Biochemist: The target is an aspartate kinase from Bacillota, possibly just one domain of it. Where does the 93-residue minibinder sit?

The target sequence is: MTFTRIEADENIIQVRMENVEKNSLPVADIFQTFAKYDVNIDMISSVNYEDSLRMDFTCDDSSSKALNEAIGEVTEKHPRIHIFTKRNVGKLIVEGEEMRDRPGVAAEVFAILGKHMIPFSQVTTSEISISFVLHKKYIEKALTVIKEEMK

The starting binder is: EQRVAVLLEADADATPEEIKADLLELIPAIARAHGMTRLDVREEDIDRAARGGKNKIAALFIPHKDGVLTVKFRRAPADADISWADLDELAEQ

A model of the two together, with the target as the first chain:
Amino acid sequence: MTFTRIEADENIIQVRMENVEKNSLPVADIFQTFAKYDVNIDMISSVNYEDSLRMDFTCDDSSSKALNEAIGEVTEKHPRIHIFTKRNVGKLIVEGEEMRDRPGVAAEVFAILGKHMIPFSQVTTSEISISFVLHKKYIEKALTVIKEEMK
Amino acid sequence: EQRVAVLLEADADATPEEIKADLLELIPAIARAHGMTRLDVREEDIDRAARGGKNKIAALFIPHKDGVLTVKFRRAPADADISWADLDELAEQ
């Protein structure tokens, strides 16, 4: 299997928002606020709880000042939201057009990370890619073992 | 009572000066967005929080009706979660 890209990006900020309302209008307002401040958002994911959502996303660390301004407005408009930022993380990217036709690739990547005891805090996928957020201290090890063990 | 919590997890290579710069940018942004005109936080407390280094640093912001923004800090080990109970305890100190 040929992968176009097995890379890492350590210049990111992970943002976690807890206690987000399940209503689509509050969610839309939150992300419109980040867009208003030109925060480039990537890797959006959510976890449903009984009465709320947890939503995670990443952005470039170059957006740090804009992110802080947006957090101010988001928290003013949505006072029950609890926001966490993590700057000690990186994004691991595995990408290849051949993944479109090979349904077991994600399972293989998970197995490699698990074998080497590499935790991650977020994962997103497309037909040709899988991306992870993990602590910076694991980035070099993750790159090495994936490049060596992926077929 | 409104509360805003921002958890800052420092880079392993982040210096106290870099962490302090982030805090000094965030605090006015929160104050401005919440319409606060005065801060209840000392620079000594910001300096102490910034010297946390490898630990997580939680900043808790409490906007008061009289226009004062109170800022409190808590440090936690890098592998610990900070819960609502931790934030409630900090708010009451």

Structural biologist: Its first strand pairs with a target strand, and its first helix lies against a neighbouring target helix. All the structures and outcomes here are computed rather than measured, so real binding may differ.

Biochemist: Is His34Tyr, in the binder's first helix, likely to gain or lose affinity?

Structural biologist: Likely to lose it relative to the parent, meaning the best design so far. His34 hydrogen-bonds to target Thr75 and to the backbone of target Glu76, and also rests against that glutamate. With tyrosine there is no reliable placement of the binder; perhaps the larger ring cannot reproduce those bonds.

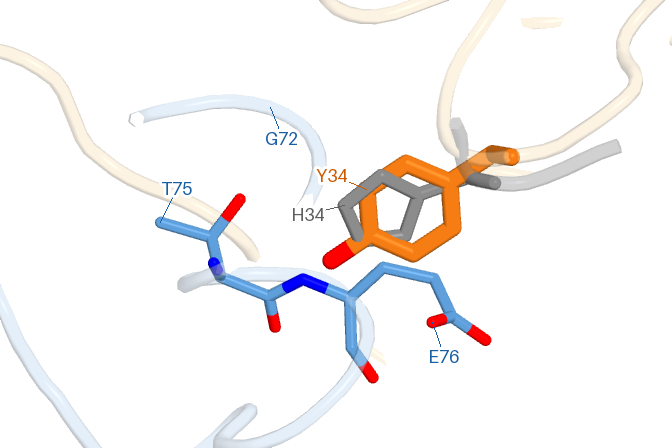
His34Tyr beside target Gly72, Thr75 and Glu76, with the old side chain gray, the new one orange and target residues blue. Dashes in these pictures mark polar contacts in a single prediction; the discussion ignores those that don't recur across predictions.

Biochemist: Would Glu25Lys, in the same helix, tighten or loosen the grip?

Structural biologist: Loosen it sharply, by the prediction. Glu25 lies against target Lys65 and hydrogen-bonds to target Asn68. This candidate's contacts are uncertain, but lysine cannot accept a hydrogen bond and would plausibly repel the target's lysine.

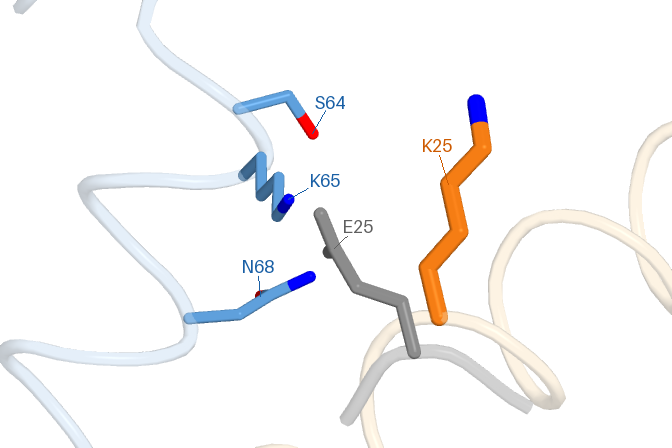
Glu25Lys with target Ser64, Lys65 and Asn68.

Biochemist: What verdict would you give Leu26Gln, next door?

Structural biologist: Very unfavourable; predicted binding goes far down. Leu26 presses against target Asn68, whereas the glutamine version finds no convincing pose. I suspect a polar amide is a poor substitute for nonpolar packing between the helices.

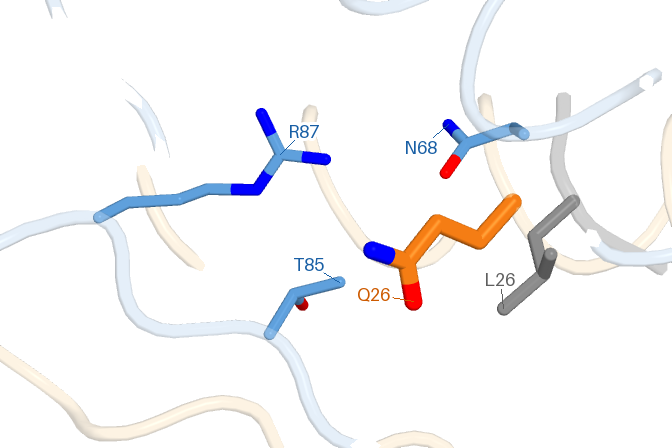
Leu26Gln with target Asn68, Thr85 and Arg87.

Biochemist: Which way does binding move with Ala29Gln, a turn further along?

Structural biologist: Steeply downward, in the prediction. Alanine's methyl group sits against target Glu69. Where glutamine would lie is unclear, but the helices may approach too closely for a long side chain.

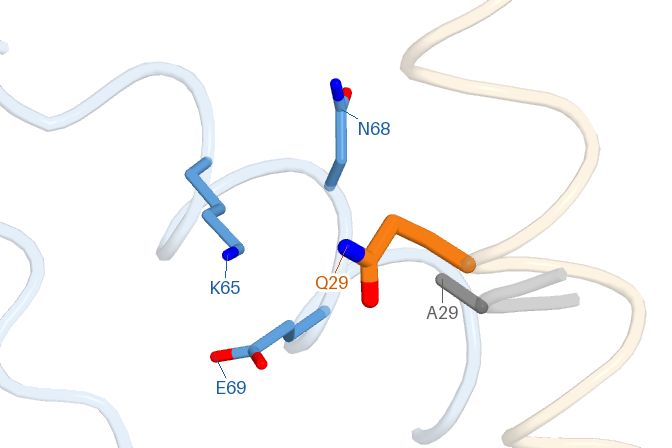
Ala29Gln with target Lys65, Asn68 and Glu69.

Biochemist: Should His34Asn gain or lose affinity?

Structural biologist: It is expected to lose a great deal, and the complex cannot be modelled with confidence. Asparagine can mimic some of histidine's hydrogen bonding, but may be too short to bridge target Thr75 and Glu76.

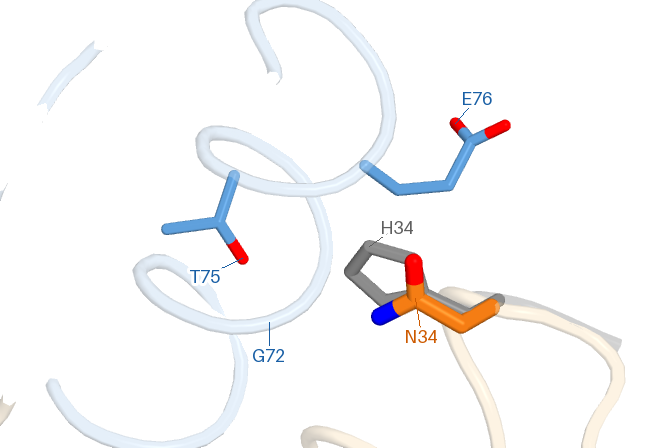
His34Asn with target Gly72, Thr75 and Glu76.

Biochemist: Does Ala29Leu make the hold tighter or looser?

Structural biologist: Looser, as modelled. Leucine keeps alanine's contact with target Glu69 and adds target Asn68. Elsewhere, binder Glu9 meets target Asn88 and binder Trp84 meets target Asn19, but the salt bridge from binder Asp22 to target Arg87 disappears. Taken with the glutamine result, this suggests that bulk here disturbs the fit, even when it adds contacts.

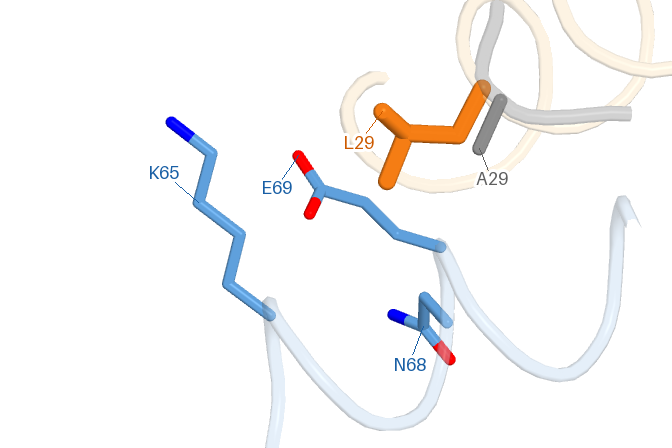
Ala29Leu with target Lys65, Asn68 and Glu69.

Biochemist: How do you judge Gln2Met, in the binder's opening loop?

Structural biologist: Neutral; predicted binding is about flat. Both side chains lean on target Pro79, so the amide seems unnecessary for that contact. The parent keeps glutamine.

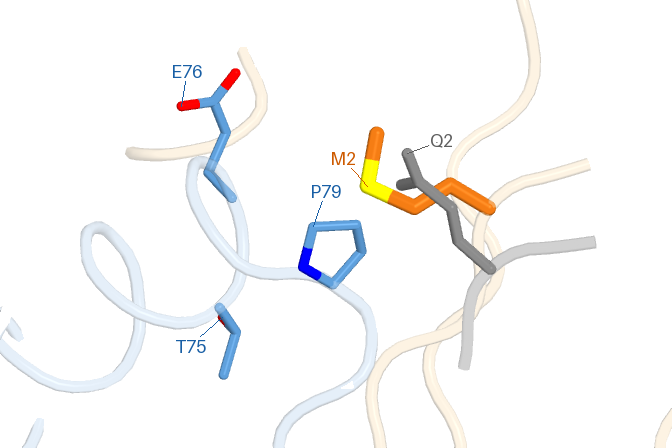
Gln2Met with target Thr75, Glu76 and Pro79.

Biochemist: In which direction does His34Arg take binding?

Structural biologist: Downward; computed binding deteriorates badly. A positive charge near target Glu76 sounds attractive, yet no dependable pose emerges. Arginine probably carries its donor groups too far out to replace histidine's hydrogen bonds.

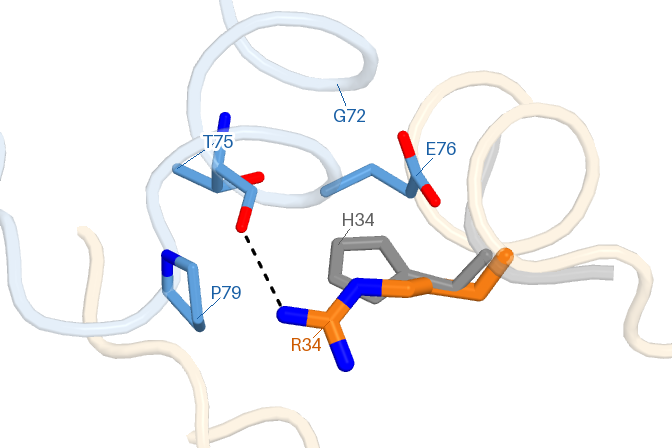
His34Arg with target Gly72, Thr75, Glu76 and Pro79.

Biochemist: Do you expect a gain or a loss from His34Phe?

Structural biologist: A large predicted loss of affinity, with the binder's position unresolved. Phenylalanine offers a flat ring but no polar atoms for target Thr75 or the Glu76 backbone. Tyrosine's hydroxyl might account for its milder loss, though no contacts establish that.

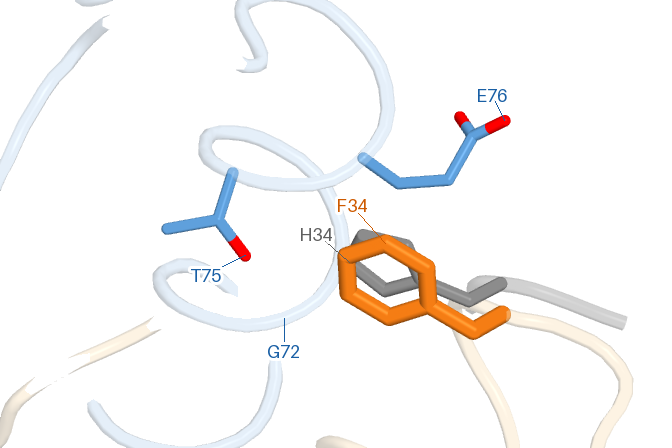
His34Phe with target Gly72, Thr75 and Glu76.

Biochemist: Would His34Glu strengthen or weaken the grip?

Structural biologist: Weaken it greatly, the prediction says, again without a trustworthy arrangement. Glutamate cannot donate a hydrogen bond as histidine can, and its charge may be unwelcome beside target Glu76. The starting design remains the parent.

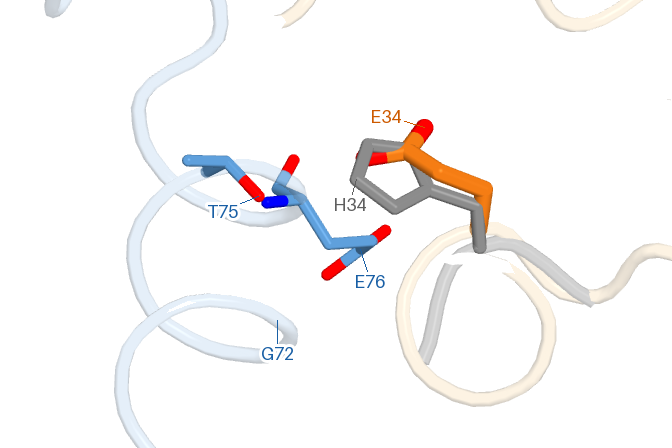
His34Glu laid onto the parent's pose, with target Gly72, Thr75 and Glu76.

Biochemist: What is your verdict on Leu7Phe, in the binder's first strand?

Structural biologist: Favourable; predicted binding goes up. Leucine touches target Phe84, and its backbone hydrogen-bonds to target Thr85. Phenylalanine keeps the Phe84 contact and the backbone pairing with Thr85, though another bond to that threonine goes. It also reaches target His82 and pairs with the backbone of target Ile83. The broad ring probably covers those aromatic neighbours better and helps seat the strand. This candidate becomes the parent.

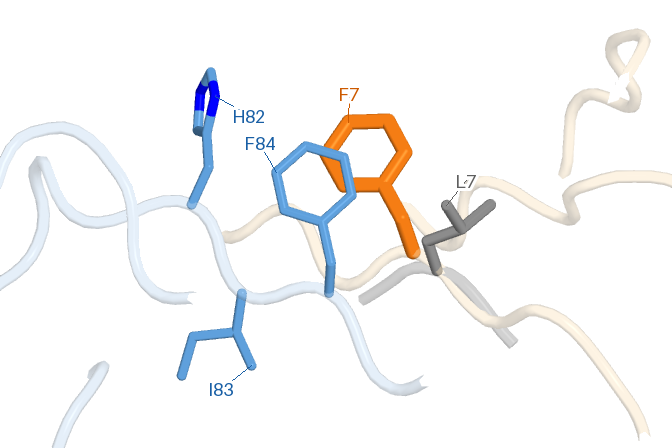
Leu7Phe with target His82, Ile83 and Phe84.

Biochemist: Which way does binding go with Ala10Tyr, in the loop after that strand?

Structural biologist: Upward; modelled binding improves. Alanine only grazes target Arg87 and Asn88, while tyrosine settles against Arg87. Aromatic rings pair well with arginine's flat, charged group, which may outweigh a contact lost between binder Ala29 and target Asn68. The parent now carries both Phe7 and Tyr10.

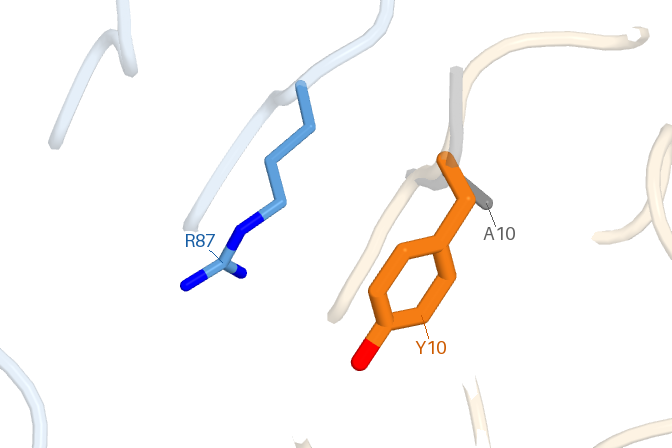
Ala10Tyr with target Arg87.

Biochemist: Is Arg75Val, in the binder's fourth strand, likely to gain or lose affinity?

Structural biologist: Likely neither; predicted affinity holds. Neither residue makes a lasting contact with the target, which presumably explains why losing the charge matters so little. The swap is not kept.

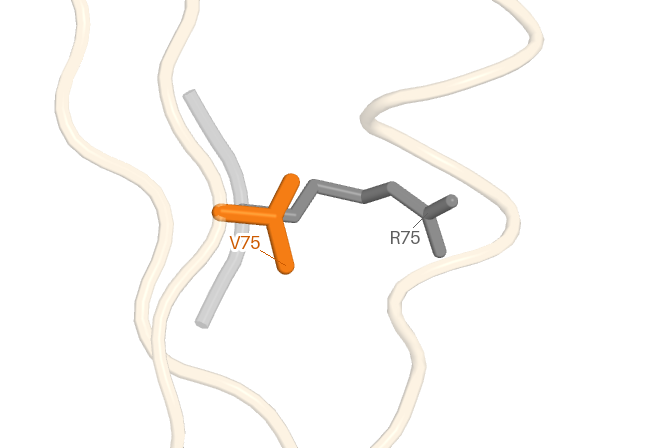
Arg75Val, with no target residue near enough to draw.

Biochemist: Would Arg3Val, in the opening loop, tighten or loosen things?

Structural biologist: Neither, going by the prediction. Both side chains merely brush target Pro79. Binder Leu87 picks up a contact with target His82 relative to the parent, but without evident benefit, so the arginine stays.

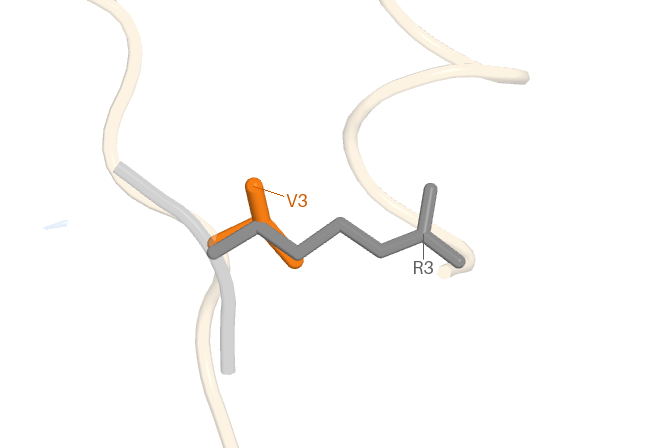
Arg3Val, with no target residue close enough to show.

Biochemist: How would you rate Asp11Gln, in the loop beside binder Tyr10?

Structural biologist: Neutral; computed binding hardly moves. Aspartate lies against target Lys136 and forms a salt bridge with it. Glutamine gives up the bridge, keeps the packing and also touches target Asn88, perhaps an even trade. The parent is unchanged.

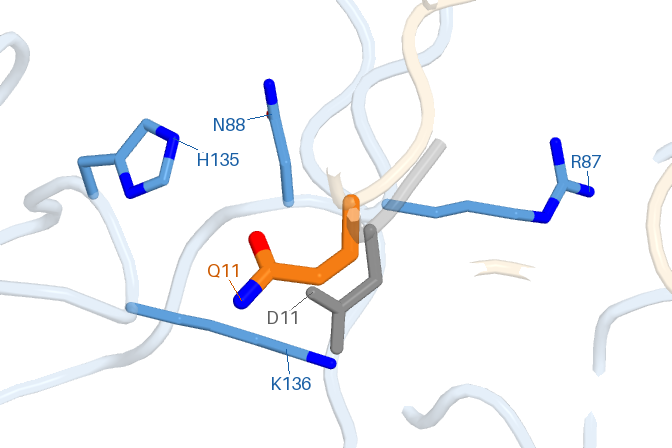
Asp11Gln with target Arg87, Asn88, His135 and Lys136.

Biochemist: What is the direction for Asp22Lys, in the first helix?

Structural biologist: Downward, with a large predicted drop. Aspartate hydrogen-bonds to target Asn68 and forms a salt bridge with target Arg87. Lysine loses both and brings a positive charge near that arginine, and the binder adopts a different pose. Replacing attraction with repulsion is the probable cause, and the parent keeps aspartate.

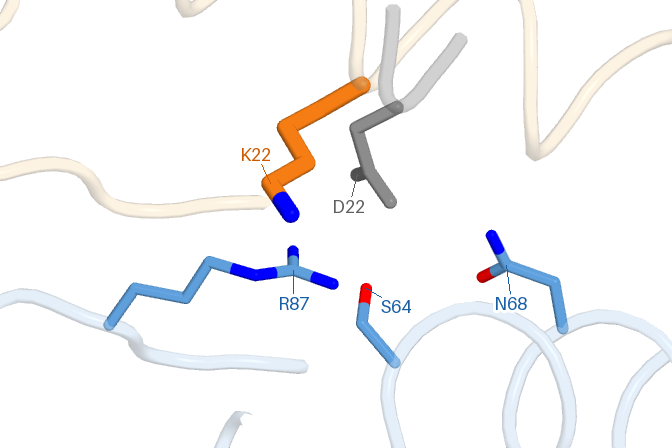
Asp22Lys with target Ser64, Asn68 and Arg87.

Biochemist: Which candidate ranks highest overall?

Structural biologist: Leu7Phe+Ala10Tyr, which is predicted to bind far better than the start and has a confidently modelled interface.

Its sequence is: EQRVAVFLEYDADATPEEIKADLLELIPAIARAHGMTRLDVREEDIDRAARGGKNKIAALFIPHKDGVLTVKFRRAPADADISWADLDELAEQ

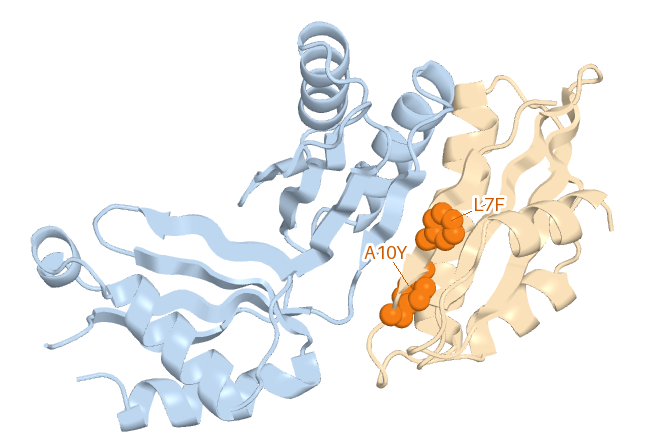
The whole complex, with the target pale blue, the binder pale orange and the Leu7Phe+Ala10Tyr side chains as orange spheres.

Biochemist: So what does this target want from a binder?

Structural biologist: The predictions favor a paired strand supported by aromatic side chains. Binder Phe7 and Glu9 together make backbone bonds to target Ile83, Thr85 and Arg87, while the Phe7 ring covers target Phe84 and binder Tyr10 lies against target Arg87.

Along the binder's helix, they favor acids at 22 and 25, facing target Arg87 and Lys65 respectively, and a nonpolar leucine at 26 against target Asn68 and Ile71. Small alanine suits binder position 29, and histidine at 34 supplies hydrogen bonds to target Thr75 and Glu76. Further contacts, untested by swaps, join binder Val4, Arg32, Ala33 and Trp84 to target Thr75, Glu69, Gly72 and His82, in that order.

Binder positions 2, 3, 11 and 75 tolerate the one swap tried at each. The predictions argue against lysine at 22 or 25, glutamine at 26, added bulk at 29, and any of the aromatic, amide or charged replacements tried for His34.